User: My target is a VbhA family antitoxin from Burkholderiaceae, possibly just one domain of it. Where does my nanobody sit?

Target: MAKKLNSTERQRELRERFRQADAISRLEGYEPDDFEEAQKERLIVGEITAEEFIAIMAAYAREGALGRMR

Starting nanobody: QVQLQESGGGLVQAGGSLRLSCTYSGQTSGIFAMGWFRQAPGKERETVATIRIGNGRTQYADAVKGRFTISRDNAKDTVYLEMNSLKPEDTAVYYCASFDLDYYDGGFDNWGQGTQVTVSS

Predicted complex (target, then binder):
């Protein structure tokens, strides 16, 4: 089922929230890759929820960790 | 609402070690990051360490790098701060806090009551 798009005001709030979230990571030289940036945009427009975003990024990190462990 | 409870504080000799725990519960599915912060008397509260939920990336204040480790138990909704090589300068009230993507209030949204860490020489 298609998700309802977020209002313009809600999208601005989420972009600011992600600016704050990225500041948490930036001191260690972390740069979000294209996959993460795409998922952020999906959350901002309302295609996915915050819970879905976090689950997607956890699965993504797990696949990367499994690759490095091999 | 997210509920946060710190534990593990106490009195320890310089050079010693201590592990703080923070259990979080409630509406936790939107938590992007957890953090440990501290405030010594007469000073502003400062970031000690953060951990991003999901990918596990961590950040540390320069003053604690190499001595403190933040970690998370995925099964227990618990974040730890392992503190080694403690110095009198580490004496402070230590706070756990959460950063939720669904809630906006500038910075970390929810805070525990704090646990006192005192490092004697």
């Amino acid at each position: 089922m298609a998700k309802k798009l977020n209002s313009t005001e809600r999208q601005r709030e989420l972009r600011e929230r992600f600016r704050q979230a990225d500041a948490i990571s930036r001191l260690e030289g972390y740069e979000p890759d294209d996959f993460e940036e795409a998922q952020k945009e999906r959350l901002i427009v309302g295609e996915i929820t915050a819970e879905e975003f976090i689950a997607i990024m956890a699965a993504y990190a797990r696949e990367g960790a499994l690759g490095r462990m091999r | 609402q997210v509920q946060l409870q710190e534990s593990g504080g106490g009195l320890v000799q310089a050079g010693g070690s201590l592990r703080l725990s923070c259990t979080y519960s409630g509406q936790t599915s939107g938590i992007f990051a957890m953090g440990w912060f501290r405030q010594a008397p007469g000073k502003e509260r400062e970031t000690v360490a953060t951990i991003r939920i999901g990918n596990g990336r961590t950040q540390y204040a320069d003053a604690v790098k190499g001595r403190f480790t933040i970690s998370r138990d995925n099964a227990k909704d618990t974040v730890y701060l392992e503190m080694n090589s403690l110095k009198p300068e580490d004496t402070a009230v230590y706070y756990c806090a959460s950063f939720d993507l669904d809630y906006y209030d500038g910075g970390f949204d929810n805070w525990g009551q704090g646990t006192q860490v005192t490092v004697s020489s």

Model: On a mostly helical surface. Its CDR3 lies against target Arg17, Gln20 and nearby hydrophobic residues, CDR1 meets Glu51 and Phe53, and CDR2 reaches Ile24, Tyr30 and Glu36. Numbering is sequential along each chain, not an antibody scheme. All structures and binding outcomes here are computed, not measured.

User: Binder Ser29 rests against target Glu51. Does the S29H variant hold on as well as before?

Model: Yes, just as well, by prediction. Histidine also lies against Glu51 and apparently adds nothing. The starting design remains the reference, the best so far, on which each variant is built.

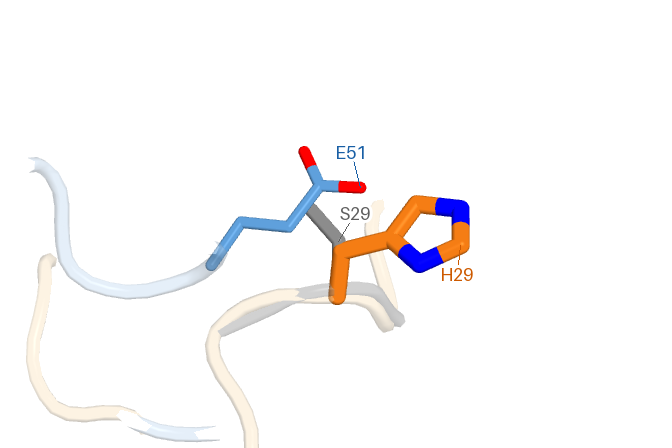
S29H beside target Glu51, with the old side chain gray, the new one orange and target residues blue. Only one of the repeated predictions is pictured each time, with dashes for its possible hydrogen bonds; only those that persist from model to model count as bonds in the text.

User: Binder Gly106 grazes target Arg17 and Gln20, and Asp109 forms a salt bridge with Arg17. Is G106S/D109G a stronger binder?

Model: No, it is predicted to be weaker, and has no reliable pose. Losing the salt bridge is a plausible cause, though the substitutions cannot be separated.

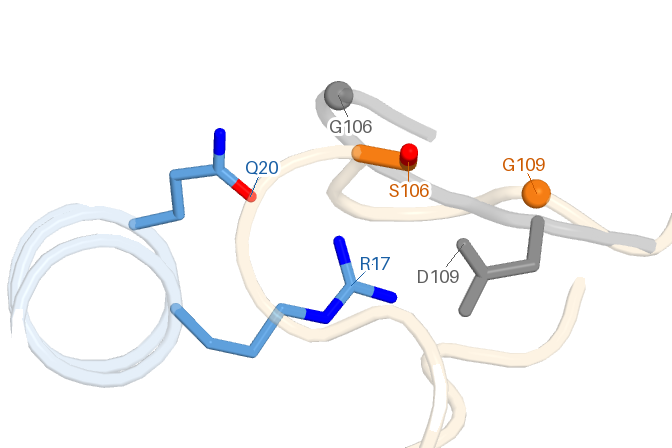
G106S/D109G laid onto the reference pose, with target Arg17 and Gln20.

User: Binder Phe32 contacts target Ala21 and Phe53, while Tyr104 contacts target Glu16. Would F32Y/Y104P bind weaker or stronger?

Model: Weaker, the prediction suggests. Its placement is uncertain. Proline may constrain CDR3 unfavorably, but either substitution could contribute.

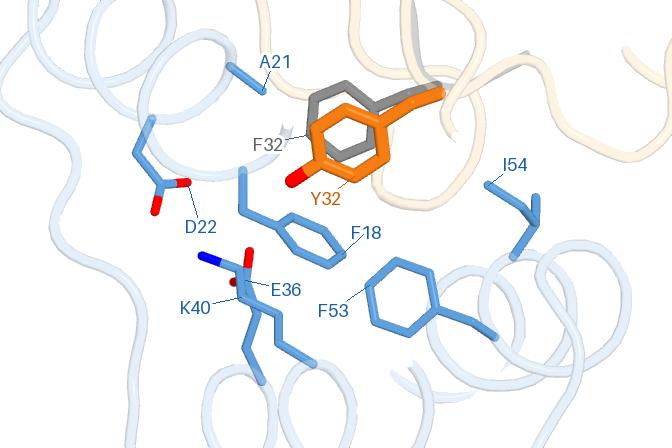
F32Y among target residues including Ala21, Asp22 and Phe53.

User: Binder Asp100 makes a backbone hydrogen bond to target Arg17. Is D100F an improvement?

Model: No, it is a predicted step backward. No dependable pose emerges; perhaps a bulky ring disturbs the loop shape behind that bond.

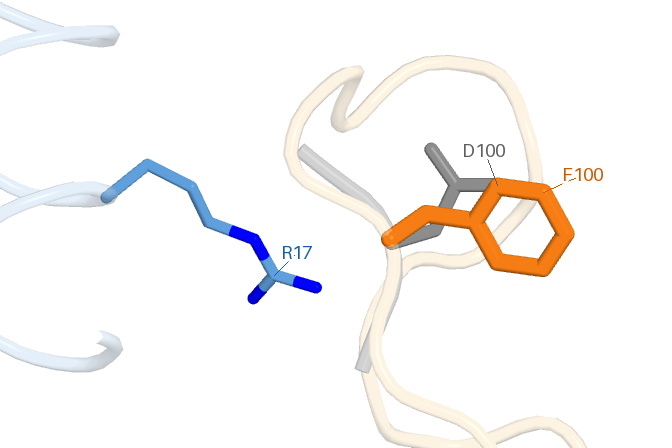
D100F beside target Arg17.

User: Binder Gly30 skims target Ala50 and Ile54, and Asp105 skims target Arg17. Does G30S/D105G weaken or strengthen the association?

Model: It strengthens the modelled association and becomes the reference. Ser30 stays marginal, while Gly105 gains backbone hydrogen bonds to target Arg17 and Gln20. Glycine's flexibility may let the loop settle closer, though its contribution is not isolated.

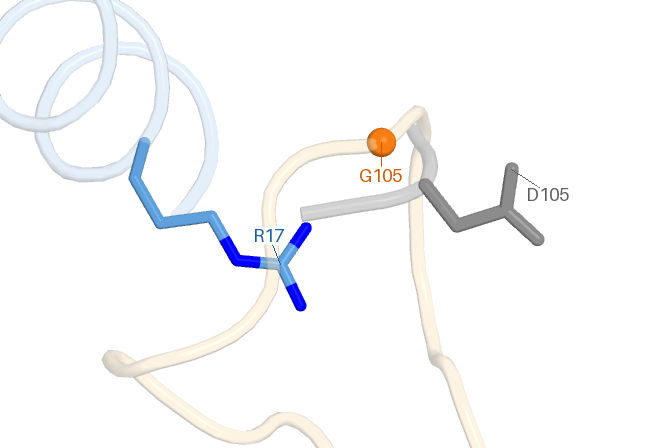
D105G beside target Arg17.

User: Binder Asp102 forms a salt bridge with target Arg10, Tyr103 has a backbone hydrogen bond to Arg17, and Gly106 brushes Arg17 and Gln20. Does D102N/Y103A/G106N still hold on as well?

Model: Yes, and even better in the prediction, so all three carry forward. Asn102 only grazes target Arg10 and Ala50, Ala103 keeps the backbone bond, and Asn106 hydrogen-bonds to Gln20. The new amide bond may help, and the salt bridge and ring seem dispensable in this combination.

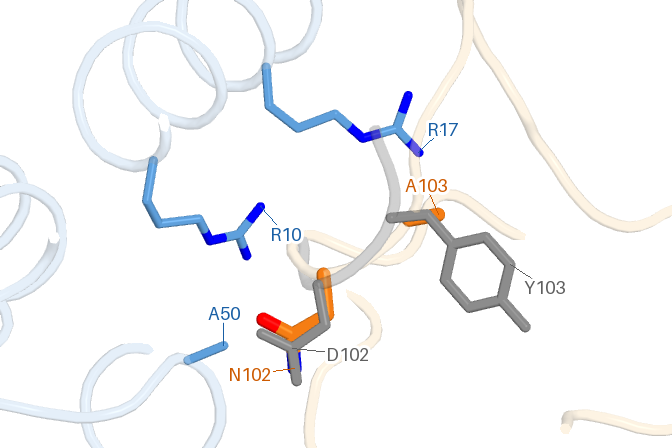
D102N/Y103A with target Arg10, Arg17 and Ala50.

User: Binder Phe99 nestles against target Arg17, Gln20, Ala21 and Ile24. Asn102 skims Arg10 and Ala50, and Gly107 makes backbone hydrogen bonds to Arg17 and Gln20. Is F99Y/N102S/G107R stronger?

Model: No, it is predicted to be far weaker, with no trustworthy pose. Arginine might crowd the loop and repel target Arg17, or Tyr99's hydroxyl might fit poorly.

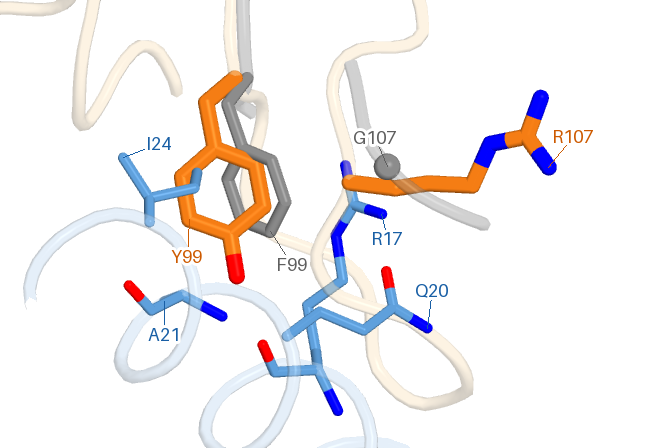
F99Y/G107R overlaid on the reference pose, with target Arg17, Gln20, Ala21 and Ile24.

User: In the reference, binder Ser30 now rests on target Ala50, and Asn106 hydrogen-bonds to Gln20. Would S30G/N106G bind weaker or stronger?

Model: Much weaker, by prediction. Gly30 hardly reaches target Glu51 and Ile54, Gly106 merely brushes Arg17 and Gln20, and binder Gly105 loses its bond to Gln20. One or both removed side chains probably help seat the loops.

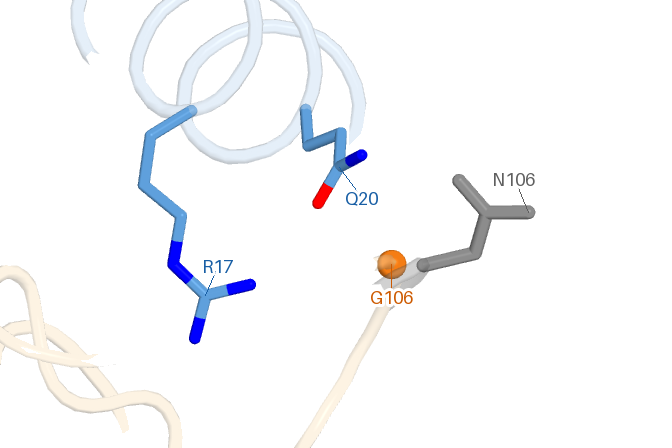
N106G with target Arg17 and Gln20.

User: Binder Gly107 has backbone bonds to target Arg17 and Gln20, and Asp109 pairs with Arg17's charge. Is G107K/D109Y an improvement?

Model: No, it is a large predicted step backward, and its contacts are unresolved. Adding a positive charge and removing a negative one beside target Arg17 is probably unfavorable.

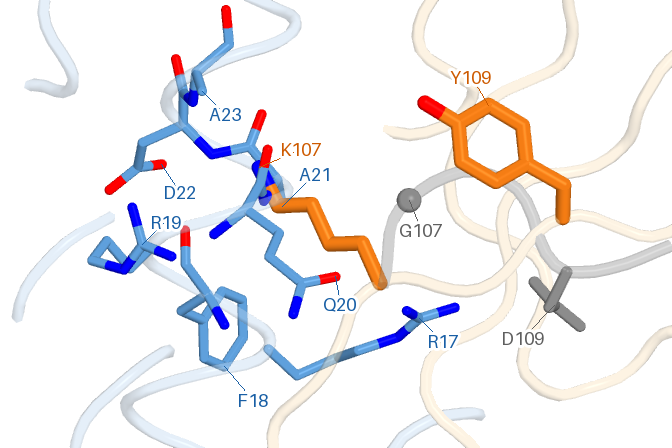
G107K/D109Y laid onto the reference pose, with target Arg17 through Ala23.

User: Binder Phe32 currently touches target Ala21, Phe53 and Ile54. Does F32Y alone weaken or strengthen the association?

Model: It greatly weakens the computed association. Tyr32 keeps those partners, adds target Phe18 and hydrogen-bonds to Asp22. Binder Leu101 and Asn102 gain hydrogen bonds to target Arg10 and Glu51, respectively. However, binder Phe99 loses its packing against Gln20 and Ile24, as does Gln59 against target Leu27. The lost packing may outweigh the new bonds.

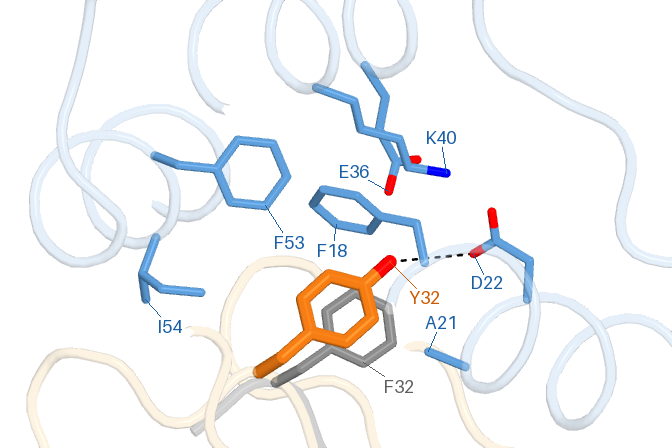
F32Y with target residues including Phe18, Ala21, Asp22 and Phe53.

User: Binder Ser29 still meets target Glu51. Does S29L hold on as well?

Model: No, it is expected to hold on far less well, and cannot be placed reliably. Histidine is tolerated in the starting design, so leucine's greasiness beside a charged residue seems a likelier cause than size.

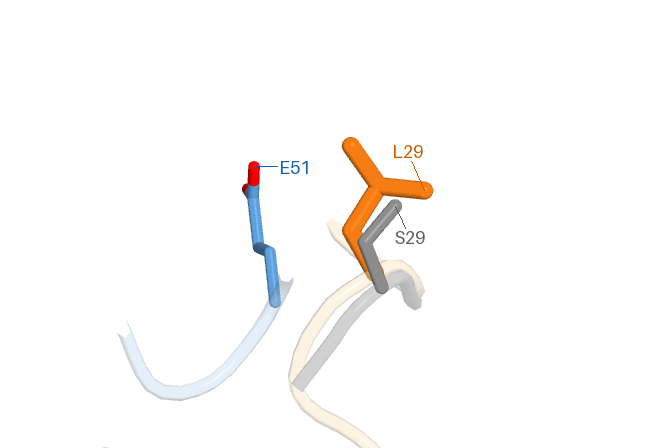
S29L overlaid on the reference pose, beside target Glu51.

User: Binder Asn102 makes only glancing contact with target Arg10 and Ala50. Is N102Y a stronger binder?

Model: Yes, it is predicted to be stronger, and becomes the reference. Tyr102 lies against target Leu14 and Ala50 and hydrogen-bonds to Ala50's backbone, although binder Phe32 loses contact with Ile54. Tyrosine seems to suit this spot by covering a hydrophobic patch while offering a polar tip.

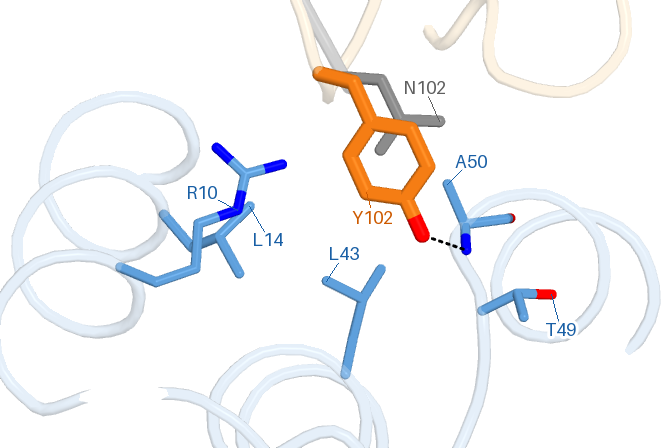
N102Y with target residues including Arg10, Leu14 and Ala50.

User: Binder Phe99 sits against target Arg17, Gln20, Ala21 and Ile24, Asp100 has its backbone bond to Arg17, and Asn106 now only skims Arg17 and Gln20. Would F99Y/D100N/N106F bind weaker or stronger?

Model: Far weaker, the prediction suggests, with no settled pose. All three face the same target helix, so crowding is plausible, but none can be singled out.

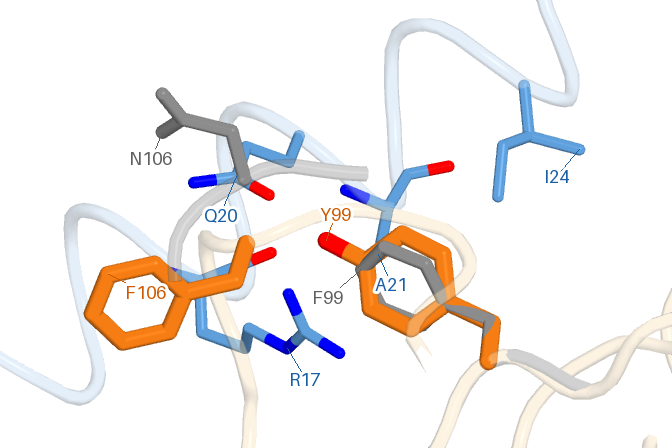
F99Y/N106F laid onto the reference pose, with target Arg17, Gln20, Ala21 and Ile24.

User: Binder Phe32 now contacts just target Ala21 and Phe53. Does F32Y weaken or strengthen this reference's association?

Model: Neither, as modelled, so Phe32 stays. Tyr32 keeps the same two partners. The hydroxyl's effect apparently depends on context, since this reference differs from the previous one only in having Tyr102.

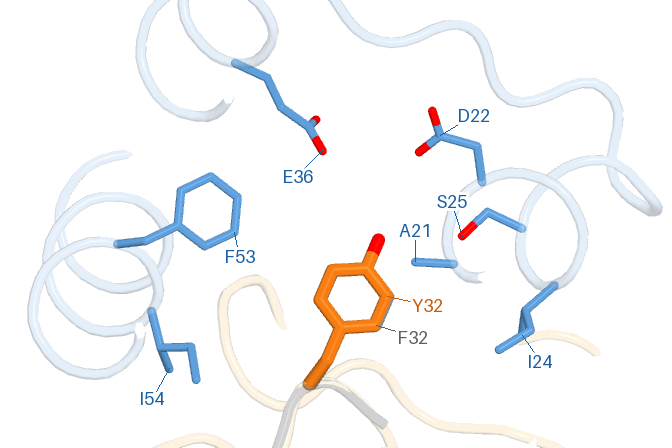
F32Y with target residues including Ala21 and Phe53.

User: Binder Ile31 grazes target Ile54, Arg52 forms a salt bridge with Glu36, and Phe99 covers Arg17, Gln20, Ala21 and Ile24. Is I31V/R52T/F99W an improvement?

Model: No, predicted binding drops sharply, and the pose is uncertain. Threonine cannot keep the salt bridge and tryptophan may be too large; either could explain it.

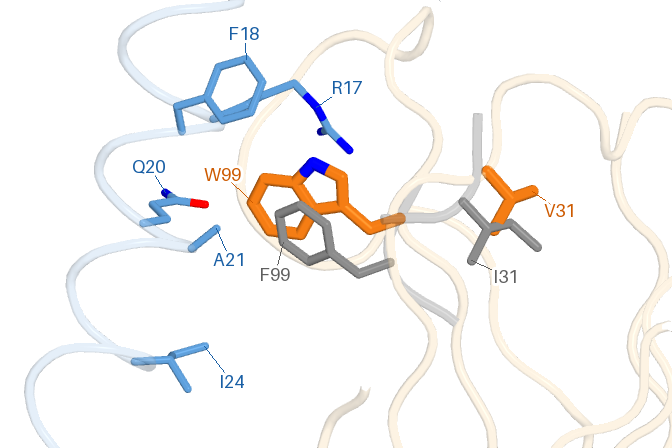
I31V/F99W with target residues including Arg17, Gln20 and Ile24.

User: Binder Leu101 touches target Phe18, Ala50 and Phe53, Tyr104 now touches Glu13, and Gly105 has backbone bonds to Arg17 and Gln20. Does L101Y/Y104F/G105T weaken or strengthen the association?

Model: It greatly weakens the predicted association, leaving no credible pose. Tyrosine may overfill leucine's hydrophobic niche, or branched threonine may resist the turn that glycine allows.

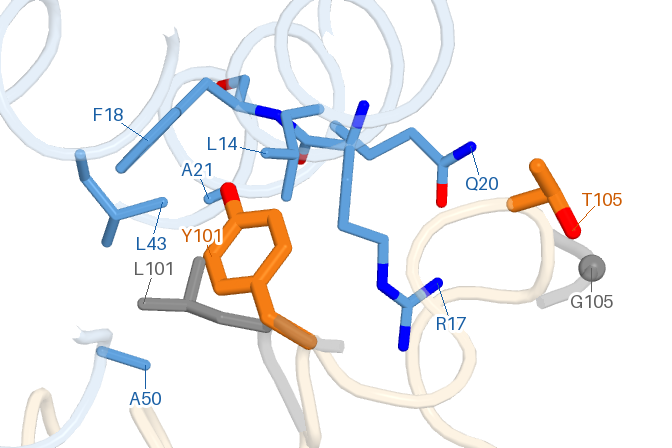
L101Y/G105T overlaid on the reference pose, with target residues including Arg17, Phe18 and Ala50.

User: With Tyr102 in place, binder Ser29 still rests on target Glu51. Does S29L hold on as well as this reference?

Model: No, it is again predicted to hold on far less well, without a reliable pose. Leucine seems a poor neighbor for Glu51 in both backgrounds.

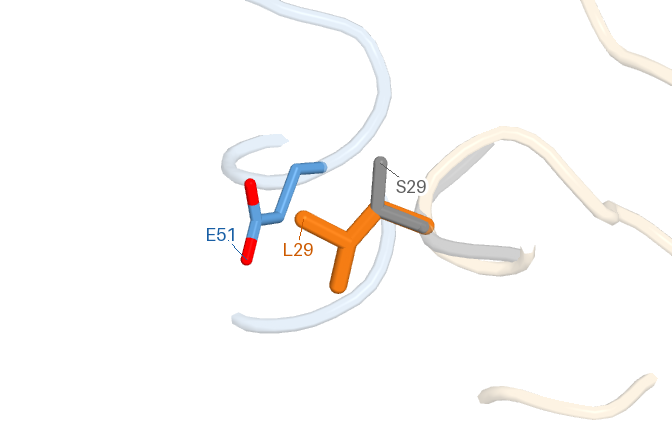
S29L laid onto the reference pose, beside target Glu51.

User: Binder Phe32 meets target Ala21 and Phe53, while Tyr102 covers Leu14 and Ala50 and bonds to Ala50's backbone. Is F32Y/Y102D stronger?

Model: No, it is computed to be weaker. Tyr32 keeps both partners, while Asp102 trades tyrosine's contacts for a salt bridge with target Arg10. F32Y alone is neutral on this reference, so that trade is the likely cost.

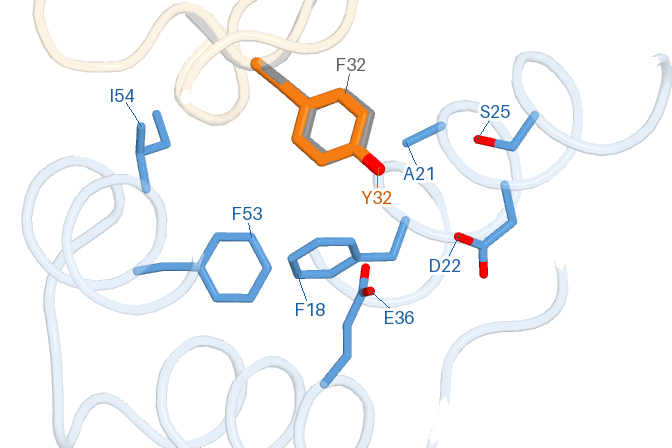
F32Y among target residues including Phe18, Ala21 and Phe53.

User: Which design is best overall?

Model: The one carrying G30S/D102Y/Y103A/D105G/G106N. It is predicted to bind far better than the start, with moderate confidence in the modelled interface.

Its sequence: QVQLQESGGGLVQAGGSLRLSCTYSGQTSSIFAMGWFRQAPGKERETVATIRIGNGRTQYADAVKGRFTISRDNAKDTVYLEMNSLKPEDTAVYYCASFDLYAYGNGFDNWGQGTQVTVSS

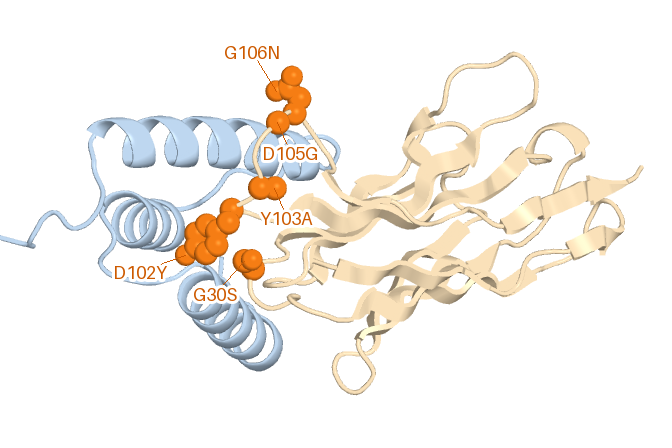
The final complex, with the target pale blue, the binder pale orange and side chains that differ from the start as orange spheres.

User: What does this target want from a binder?

Model: The predictions favor a CDR3 that hugs target Arg17 and Gln20, with backbone hydrogen bonds from Asp100, Gly105 and Gly107 and a negative charge at Asp109. Hydrophobic binder residues surround this polar center: Phe99 and Phe108 on target Ile24, and Phe32 and Leu101 on target Phe53. Tyr102, against target Leu14 and Ala50, is the one gain traced to a single substitution. Polar Ser30 and Asn106 are favored as a pair, and binder Arg52 and Lys65 supply positive charges for target Glu36 and Glu28.

The predictions disfavor leucine at binder position 29 and phenylalanine at 100, while tyrosine at 32 is neutral at best. On the less direct evidence of combined substitutions, they also argue against larger side chains at 99, 101, 105 and 107, and against removing the charges at 52 and 109.